# Tuning a minibinder against the GINS subunit PSF1

PSF1 is a subunit of GINS, a complex needed for eukaryotic DNA replication. The target here came from Endogonaceae, and its sequence may cover only one domain. The site was mostly helical, with a hydrophobic stretch bordered by positively charged side chains.

Target sequence: MYGDEAYKLVKEAKRATDHLLPYNQELVSSVSREIRALSSEYDAALAALRARGATHMDDPGAACAILVRQLATKRDKRCLFAYHLQRLERIKEAAWGTPMGVKDPPPQIRQCLSRDENKFFEEYRTNVIGAYQRLFIDVDLHGGGLDPPKDLFIEVRVTKDCGEIQTEYGFLNLTMGSQFFVRRTDVESLIKQGFLKHIT

Starting binder, 84 residues: MDEDEEEIEYFVDYFDLDDDVFEVFKEALESGDEKDRKYIIEFLQALRDHDGDPSELEEIFESMSSDFVQKIFDKLEELGVIFL

Predicted structure:
């Protein structure tokens, strides 16, 4: 049945809601072969129909064969895209969650990545995250050696009403339950005092 | 939504098609005679459940009136669902 293997990929992606399963090269290859076969078949059928000067009403069998193959190809491509897109989002999350100075993703993630996915992780860390962090790095040169560098900007939740505070970027109204993305140095004392909670 | 409209919705979702495709088939159900309405639903089911043998699809296709099928295929081609 057309699309059975593609459906298996989508089901596998849905099962792995909070982690990566090993990259399913076998199913990806199977779906890719099906796409190529379907595309070749409907291109040949369409070319034959046009060479005869026939329309879909002149040859219903050819029309149906083209239609089913075009629909199956479209669905297979979308399943394959959805599988990879979901995995790339998980890989990006792992890249942002990996501290600076740690080169590799966690071992349980690394063993699940394809060769191309490992290359994507390295390139994403170097070219996207690295560029961003070079602009906004907060460097702690005296932090005891074992502490990672502190985030320059952090997201905080207000746990006790604090009123308004002045920051480098203007006034913030700190009402209970509000969330803000702020420079750590502007709010670090309020976090220590229990008025704000750092959320990751 | 009636049973036939649910089948069209399932077909459109299965192939991730535009809502305009749903309207094409909904209008076909409303404008077709009783025989054409029955066979268009069977055709959508067979397109989804096709096992690679075109004989069932061709048989259903030929059971519908030529004008009815022509209008549907013209609209599907206009929407980019098929190339013929």
């Amino acid at each position: 049945m057309y699309g059975d293997e593609a459906y298996k990929l989508v089901k596998e992606a849905k099962r792995a809601t909070d982690h990566l399963l090993p990259y399913n090269q076998e199913l990806v290859s199977s779906v890719s072969r099906e796409i190529r076969a379907l595309s070749s078949e409907y291109d040949a059928a369409l070319a034959a129909l046009r060479a005869r000067g026939a329309t879909h009403m002149d040859d219903p069998g050819a029309a149906c064969a083209i239609l089913v193959r075009q629909l199956a190809t479209k669905r297979d491509k979308r399943c394959l895209f959805a599988y990879h897109l979901q995995r790339l989002e998980r890989i990006k999350e792992a890249a942002w969650g990996t501290p600076m100075g740690v080169k590799d993703p966690p071992p349980q993630i690394r063993q699940c990545l394809s060769r191309d996915e490992n290359k994507f992780f390295e390139e994403y860390r170097t070219n996207v995250i690295g560029a961003y962090q070079r602009l906004f790095i907060d460097v702690d040169l005296h932090g005891g050696g074992l502490d990672p560098p502190k985030d320059l900007f952090i997201e905080v939740r207000v746990t006790k009403d604090c009123g308004e505070i002045q920051t480098e970027y203007g006034f913030l109204n700190l009402t209970m339950g509000s969330q803000f993305f702020v420079r750590r140095t502007d709010v670090e004392s309020l976090i220590k005092q229990g008025f704000l909670k750092h959320i990751t | 939504m009636d049973e036939d409209e649910e089948e069209i919705e399932y077909f459109v979702d299965y192939f991730d098609l535009d809502d305009d495709v749903f309207e094409v088939f909904k209008e076909a159900l409303e404008s077709g005679d009783e025989k054409d309405r029955k066979y268009i639903i069977e055709f959508l089911q067979a397109l989804r459940d096709h096992d690679g043998d075109p004989s069932e699809l061709e048989e259903i296709f030929e059971s519908m009136s030529s004008d009815f099928v022509q209008k549907i295929f013209d609209k599907l081609e206009e929407l980019g669902v098929i190339f013929l």

At the outset, binder residues Phe43, Leu47 and Leu57 together covered the target's Cys64, Leu67, Val68 and Leu71, while binder Asp16 formed a salt bridge with target Arg78. Each mutant was built on the current lead, the best design up to that point. All structures and binding outcomes described here were computed rather than measured.

## Tyrosine in place of Val81

Next to the current lead, the Tyr81 mutant was predicted to bind far worse. Val81, in a binder loop, had only grazed target Gln70 and Leu71. The mutant could not be placed reliably on the target, perhaps because there was no room for a large ring.

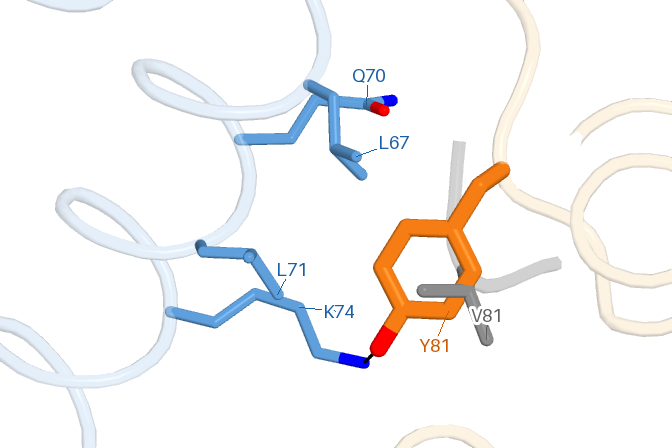
Tyrosine (orange) in place of Val81 (gray), with target Leu67, Gln70, Leu71 and Lys74 in blue. In every panel, a dashed line is a polar contact in that particular model; only those that persist from model to model count as bonds in the text.

## Tyrosine in place of Phe43

With tyrosine at position 43, expected binding fell sharply. Phe43, in the binder's third helix, had rested against target Cys64 and Leu67, and the mutant gave no dependable complex. Tyrosine adds only a hydroxyl, so burying that polar group against a greasy surface was a likely cost.

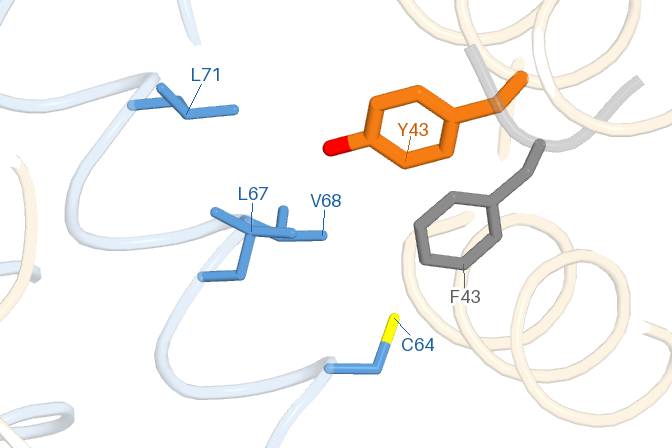
Tyrosine in place of Phe43, beside target Cys64, Leu67, Val68 and Leu71.

## Alanine in place of Leu17, leucine in place of Glu58

In the prediction, this pair seemed to hurt binding badly. The binder's loop residue Leu17 had touched target Leu71 and Lys74, while Glu58, in its fourth helix, met target Pro60 and Gly61. Shortening Leu17 may have removed useful packing, but the new arrangement was uncertain and neither mutation was tested alone.

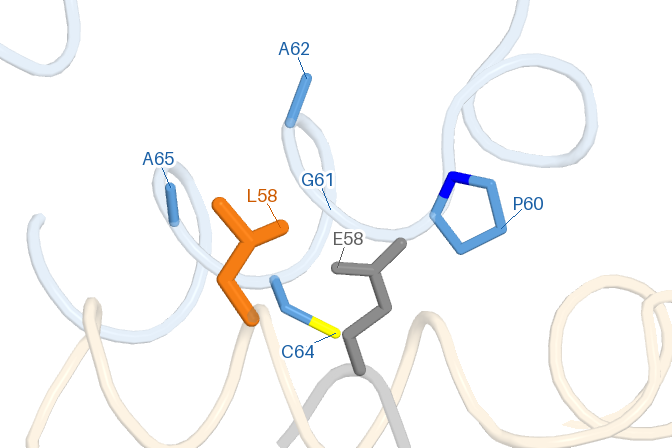
Leucine in place of Glu58, overlaid on the earlier pose near target Pro60, Gly61 and Cys64.

## Isoleucine in place of Asp49, histidine in place of Ile82

These mutations were expected to weaken binding greatly. Asp49, in the third helix, had merely brushed target Met1, whereas the loop residue Ile82 leaned on target Leu67. A polar histidine plausibly suited that leucine poorly, though no trustworthy structure emerged and either change could be responsible.

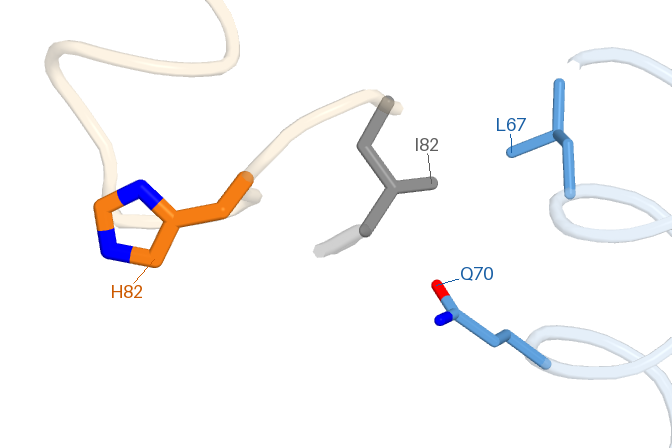
Histidine in place of Ile82, overlaid on the earlier pose near target Leu67 and Gln70.

## Leucine in place of Phe73

Versus the current lead, the Leu73 mutant was modelled as an about equally good binder, and it was not kept. Phe73, in the fifth helix, had pressed against target His56 and Leu67, which the smaller leucine scarcely reached. Binder Leu47 and His50 also lost packing, possibly offset by a new backbone hydrogen bond from binder Leu84 to target Arg50.

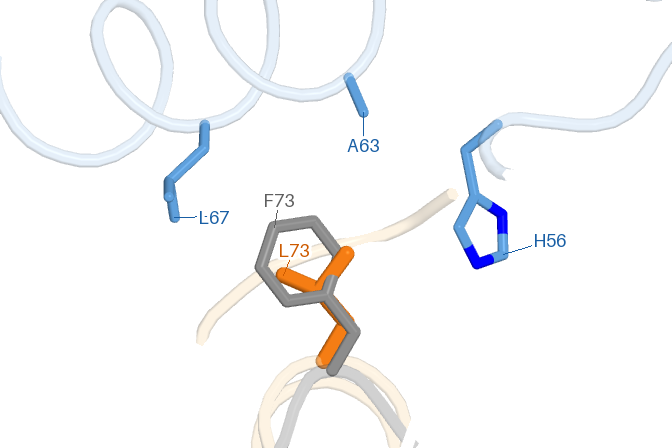
Leucine in place of Phe73, with target His56, Ala63 and Leu67.

## Phenylalanine in place of Glu58, histidine in place of Phe61

Compared with the current lead, this mutant was predicted to bind much worse. Both original residues, in the fourth helix, had touched target Pro60, and Phe61 also reached target Cys64. Histidine may have been too polar there, but with paired changes and no reliable structure, the cause stayed open.

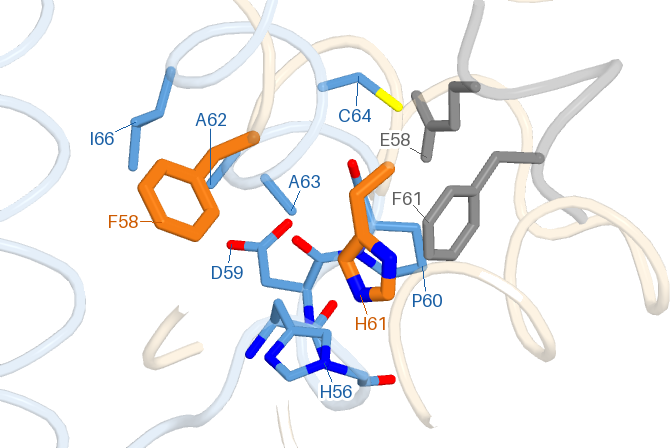
Phenylalanine in place of Glu58 and histidine in place of Phe61, overlaid on the earlier pose near target Met57, Pro60 and Cys64.

## Phenylalanine in place of Tyr14, leucine in place of Ile82

Once both mutations were made, binding was expected to stay roughly level, so the lead stood. In the first helix, Phe14 still lay against target Arg75 but lacked the backbone hydrogen bond seen with tyrosine. Leu82 touched target Leu67, as isoleucine had.

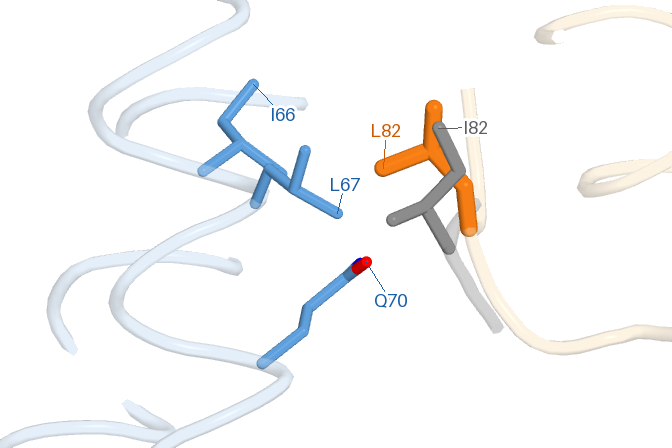
Leucine in place of Ile82, with target Ile66, Leu67 and Gln70.

## Phenylalanine in place of Leu47, aspartate in place of Glu58

This combination appeared to damage computed binding severely. Leu47, in the third helix, had nestled among target Leu67, Val68 and Leu71. A bulkier ring may have crowded them, or the shorter Asp58 may have lost touch with target Pro60 and Gly61. The modelled complex was too uncertain to tell.

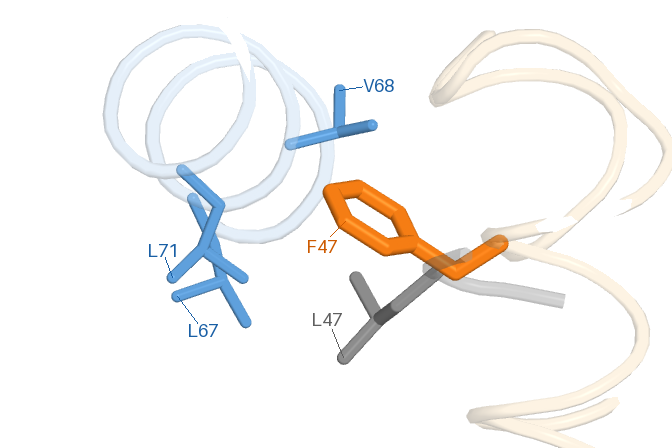
Phenylalanine in place of Leu47, overlaid on the earlier pose near target Leu67, Val68 and Leu71.

## Tyrosine in place of Phe83

Tyrosine here was expected to leave binding about as it was, and was not adopted. This loop position kept its hydrogen bond to target Gln70, a backbone interaction that may explain the indifference to an extra hydroxyl. The bond from binder Leu84 to target Arg50 appeared again.

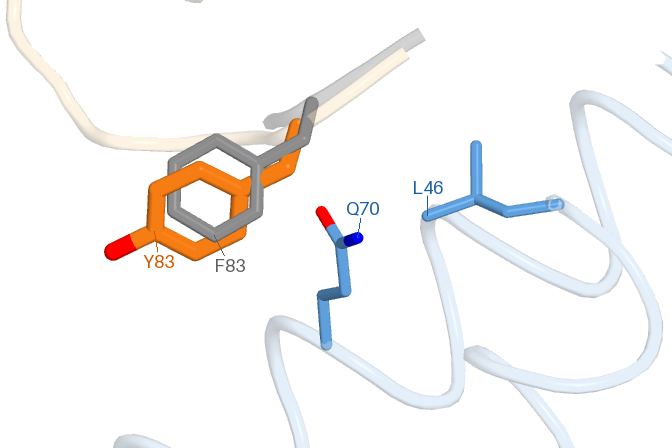
Tyrosine in place of Phe83, with target Leu46 and Gln70.

## Phenylalanine in place of Glu62

Against the current lead, the Phe62 mutant was predicted to be much the weaker binder. The ring, in the fourth helix, met target Pro60 just as glutamate had. Elsewhere, binder His50 lost target Tyr2 and binder Val69 lost target Met57, suggesting that the added bulk disturbed the wider fit.

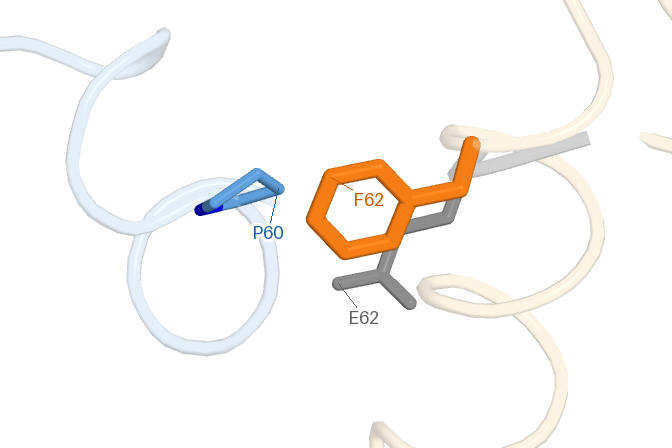
Phenylalanine in place of Glu62, beside target Pro60.

## Arginine in place of Phe15, lysine in place of Glu58

Next to the current lead, this mutant bound about equally well in the prediction, and was set aside. Arg15, in the first helix, gave up phenylalanine's packing against target Leu71 and Arg75. Lys58 kept target Gly61 but traded Pro60 for Ala65. The binder shifted, and its Asp18 formed salt bridges with target Lys74 and Arg78, which may have compensated.

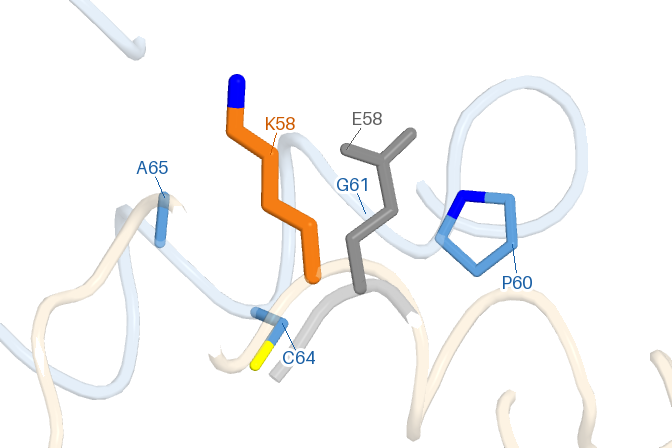
Lysine in place of Glu58, with target Pro60, Gly61, Cys64 and Ala65.

## Valine in place of Pro54

With valine at position 54, binding was expected to increase, and this mutant became the current lead. The loop proline had made no lasting contact, whereas valine settled against target Cys64 and Ala65, probably extending the hydrophobic interface. Binder Leu84 also bonded to target Arg50, but that had happened before without a net gain.

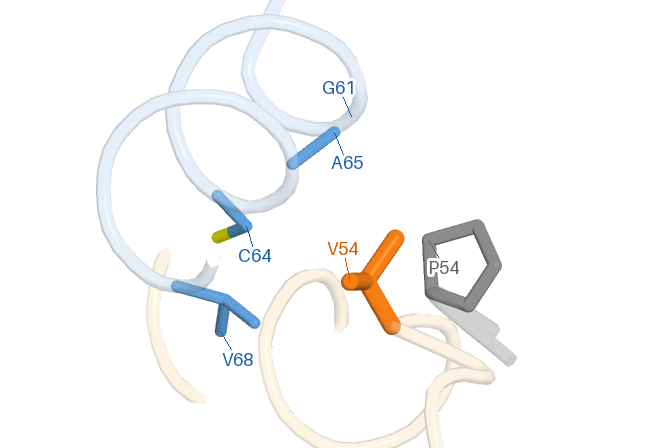
Valine in place of Pro54, with target Gly61, Cys64, Ala65 and Val68.

## Asparagine in place of Ile82

On the new lead, asparagine seemed to hurt predicted binding greatly. Isoleucine had offered target Leu67 a branched hydrocarbon surface, which a small polar amide presumably could not replace. No convincing placement was found for the mutant.

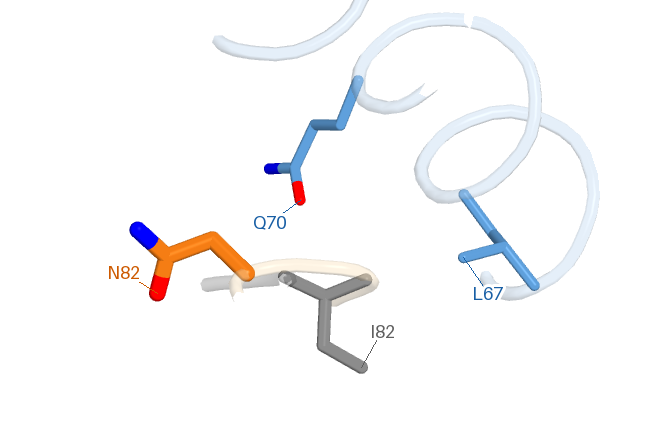
Asparagine in place of Ile82, overlaid on the earlier pose near target Leu67 and Gln70.

## Serine in place of Gly52, leucine in place of Ile82

Together, these were expected to weaken binding substantially. Ser52 skimmed target Met1, where the loop glycine had made no stable contact, and Leu82 reached target Ile66 as well as Leu67. New hydrogen bonds formed elsewhere, but binder Leu47 lost target Leu67, and binder His50 lost target Tyr2 and Val68. Those losses may have outweighed the gains.

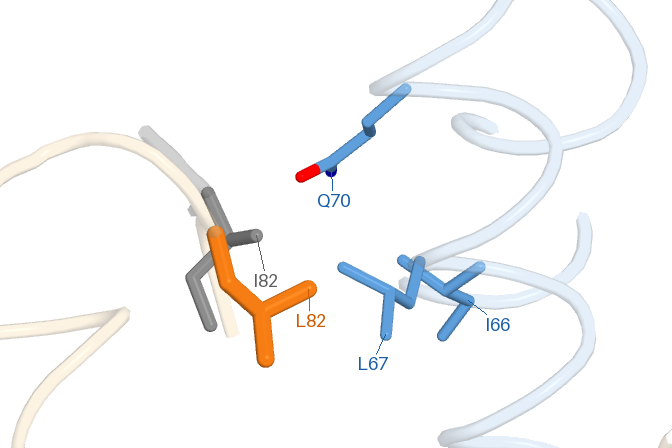
Leucine in place of Ile82, near target Ile66, Leu67 and Gln70.

## Serine in place of Gly52, alone

Versus the current lead, the Ser52 mutant was modelled as the weaker binder. Serine again hardly reached target Met1, while binder Leu47 lost target Leu67 and Leu71. Glycine allows backbone shapes that serine disfavors, so a changed loop may have unsettled the central packing.

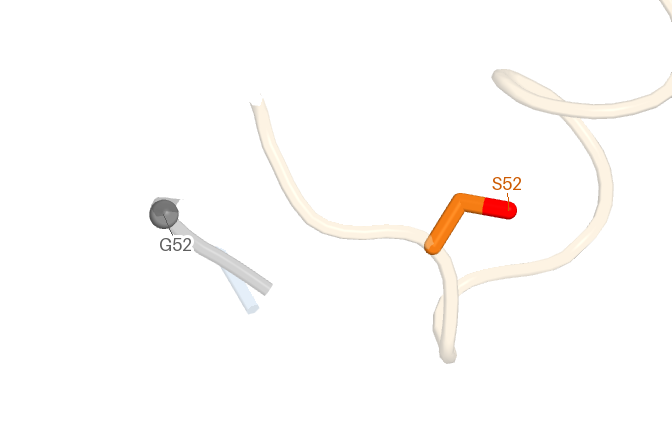
Serine in place of Gly52, with the old binder overlaid on the new pose and no target residue close enough to draw.

## Leucine in place of Ile82, alone

Beside the current lead, the Leu82 mutant was predicted to bind far worse. Both side chains touched target Leu67, so the contacts did not explain the drop. The same mutation had been tolerated alongside Phe14, before Val54 arrived, suggesting that its effect depended on the rest of the binder.

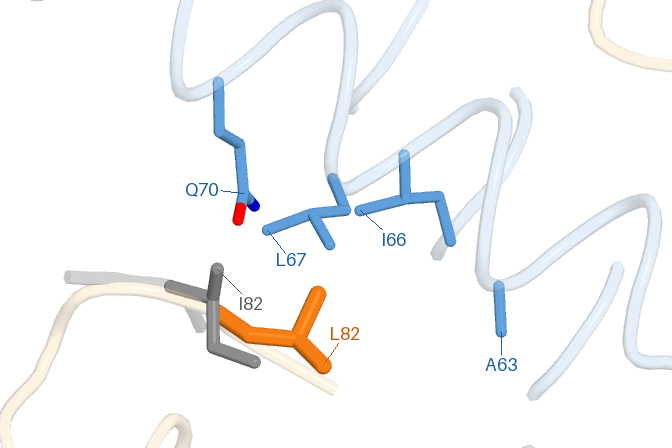
Leucine in place of Ile82, with target Ala63, Ile66, Leu67 and Gln70.

## Glycine in place of His50, valine in place of Phe83

Once these loop mutations were made, expected binding rose, and both were carried forward. His50 had lain against target Tyr2 and Val68, while Gly50 instead made a backbone-to-backbone hydrogen bond with Tyr2. Val83 lost the ring's packing against target Gln70 but kept the backbone bond. Glycine's flexibility may have helped, although neither mutation could be credited separately.

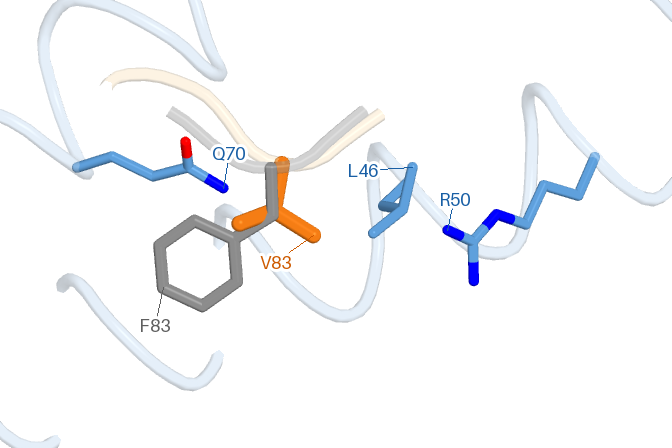
Valine in place of Phe83, with target Leu46, Arg50 and Gln70.

## Tyrosine in place of Phe15

In the model, this mutation seemed to hurt binding. Tyrosine retained the contacts with target Leu71 and Arg75, and binder Gly80 and Val81 gained backbone hydrogen bonds to target Lys74. However, binder Leu17 lost that lysine and binder Val54 lost target Cys64, apparently a poor trade.

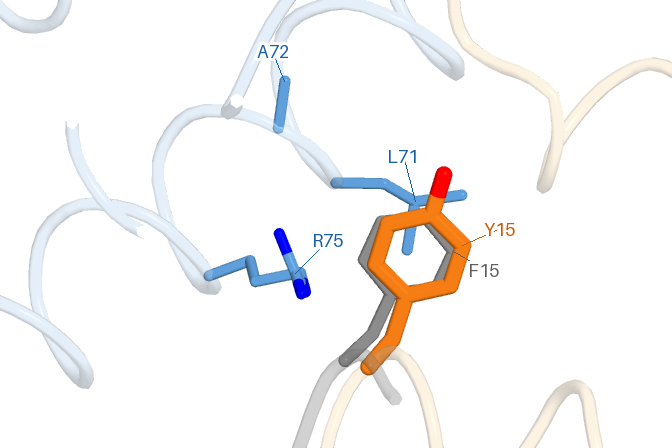
Tyrosine in place of Phe15, with target Leu71, Ala72 and Arg75.

## What PSF1 wants from a binder

The best design carried glycine in place of His50, valine in place of Pro54 and valine in place of Phe83. It was predicted to bind far better than the start, with a confidently modelled interface.

Final sequence: MDEDEEEIEYFVDYFDLDDDVFEVFKEALESGDEKDRKYIIEFLQALRDGDGDVSELEEIFESMSSDFVQKIFDKLEELGVIVL

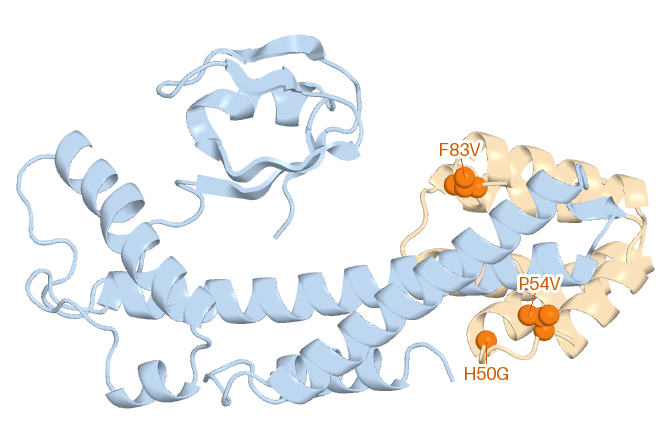
The final complex, with the target pale blue, the binder pale orange and side chains that differ from the start as orange spheres.

The predictions favored closely fitted hydrophobic side chains over the target's Cys64, Ala65, Leu67, Val68 and Leu71. Binder Phe43, Leu47, Val54, Leu57, Phe61 and Ile82 supplied that cover, with Phe11, Phe15 and Leu17 continuing it toward the positively charged edge. Around this core, binder positions 14, 50, 83 and 84 made backbone hydrogen bonds to target Arg75, Tyr2, Gln70 and Arg50, respectively. Glycine at 50 and valine at 83 were favored as a pair.

The predictions also favored keeping the binder's Gly52 and Ile82, since even leucine at 82 was tolerated in only one setting. They argued against adding a hydroxyl to Phe15 or Phe43, and against the large rings tried at 62 and 81. Extra hydrogen bonds did not reliably improve predicted binding when hydrophobic packing was lost along the way.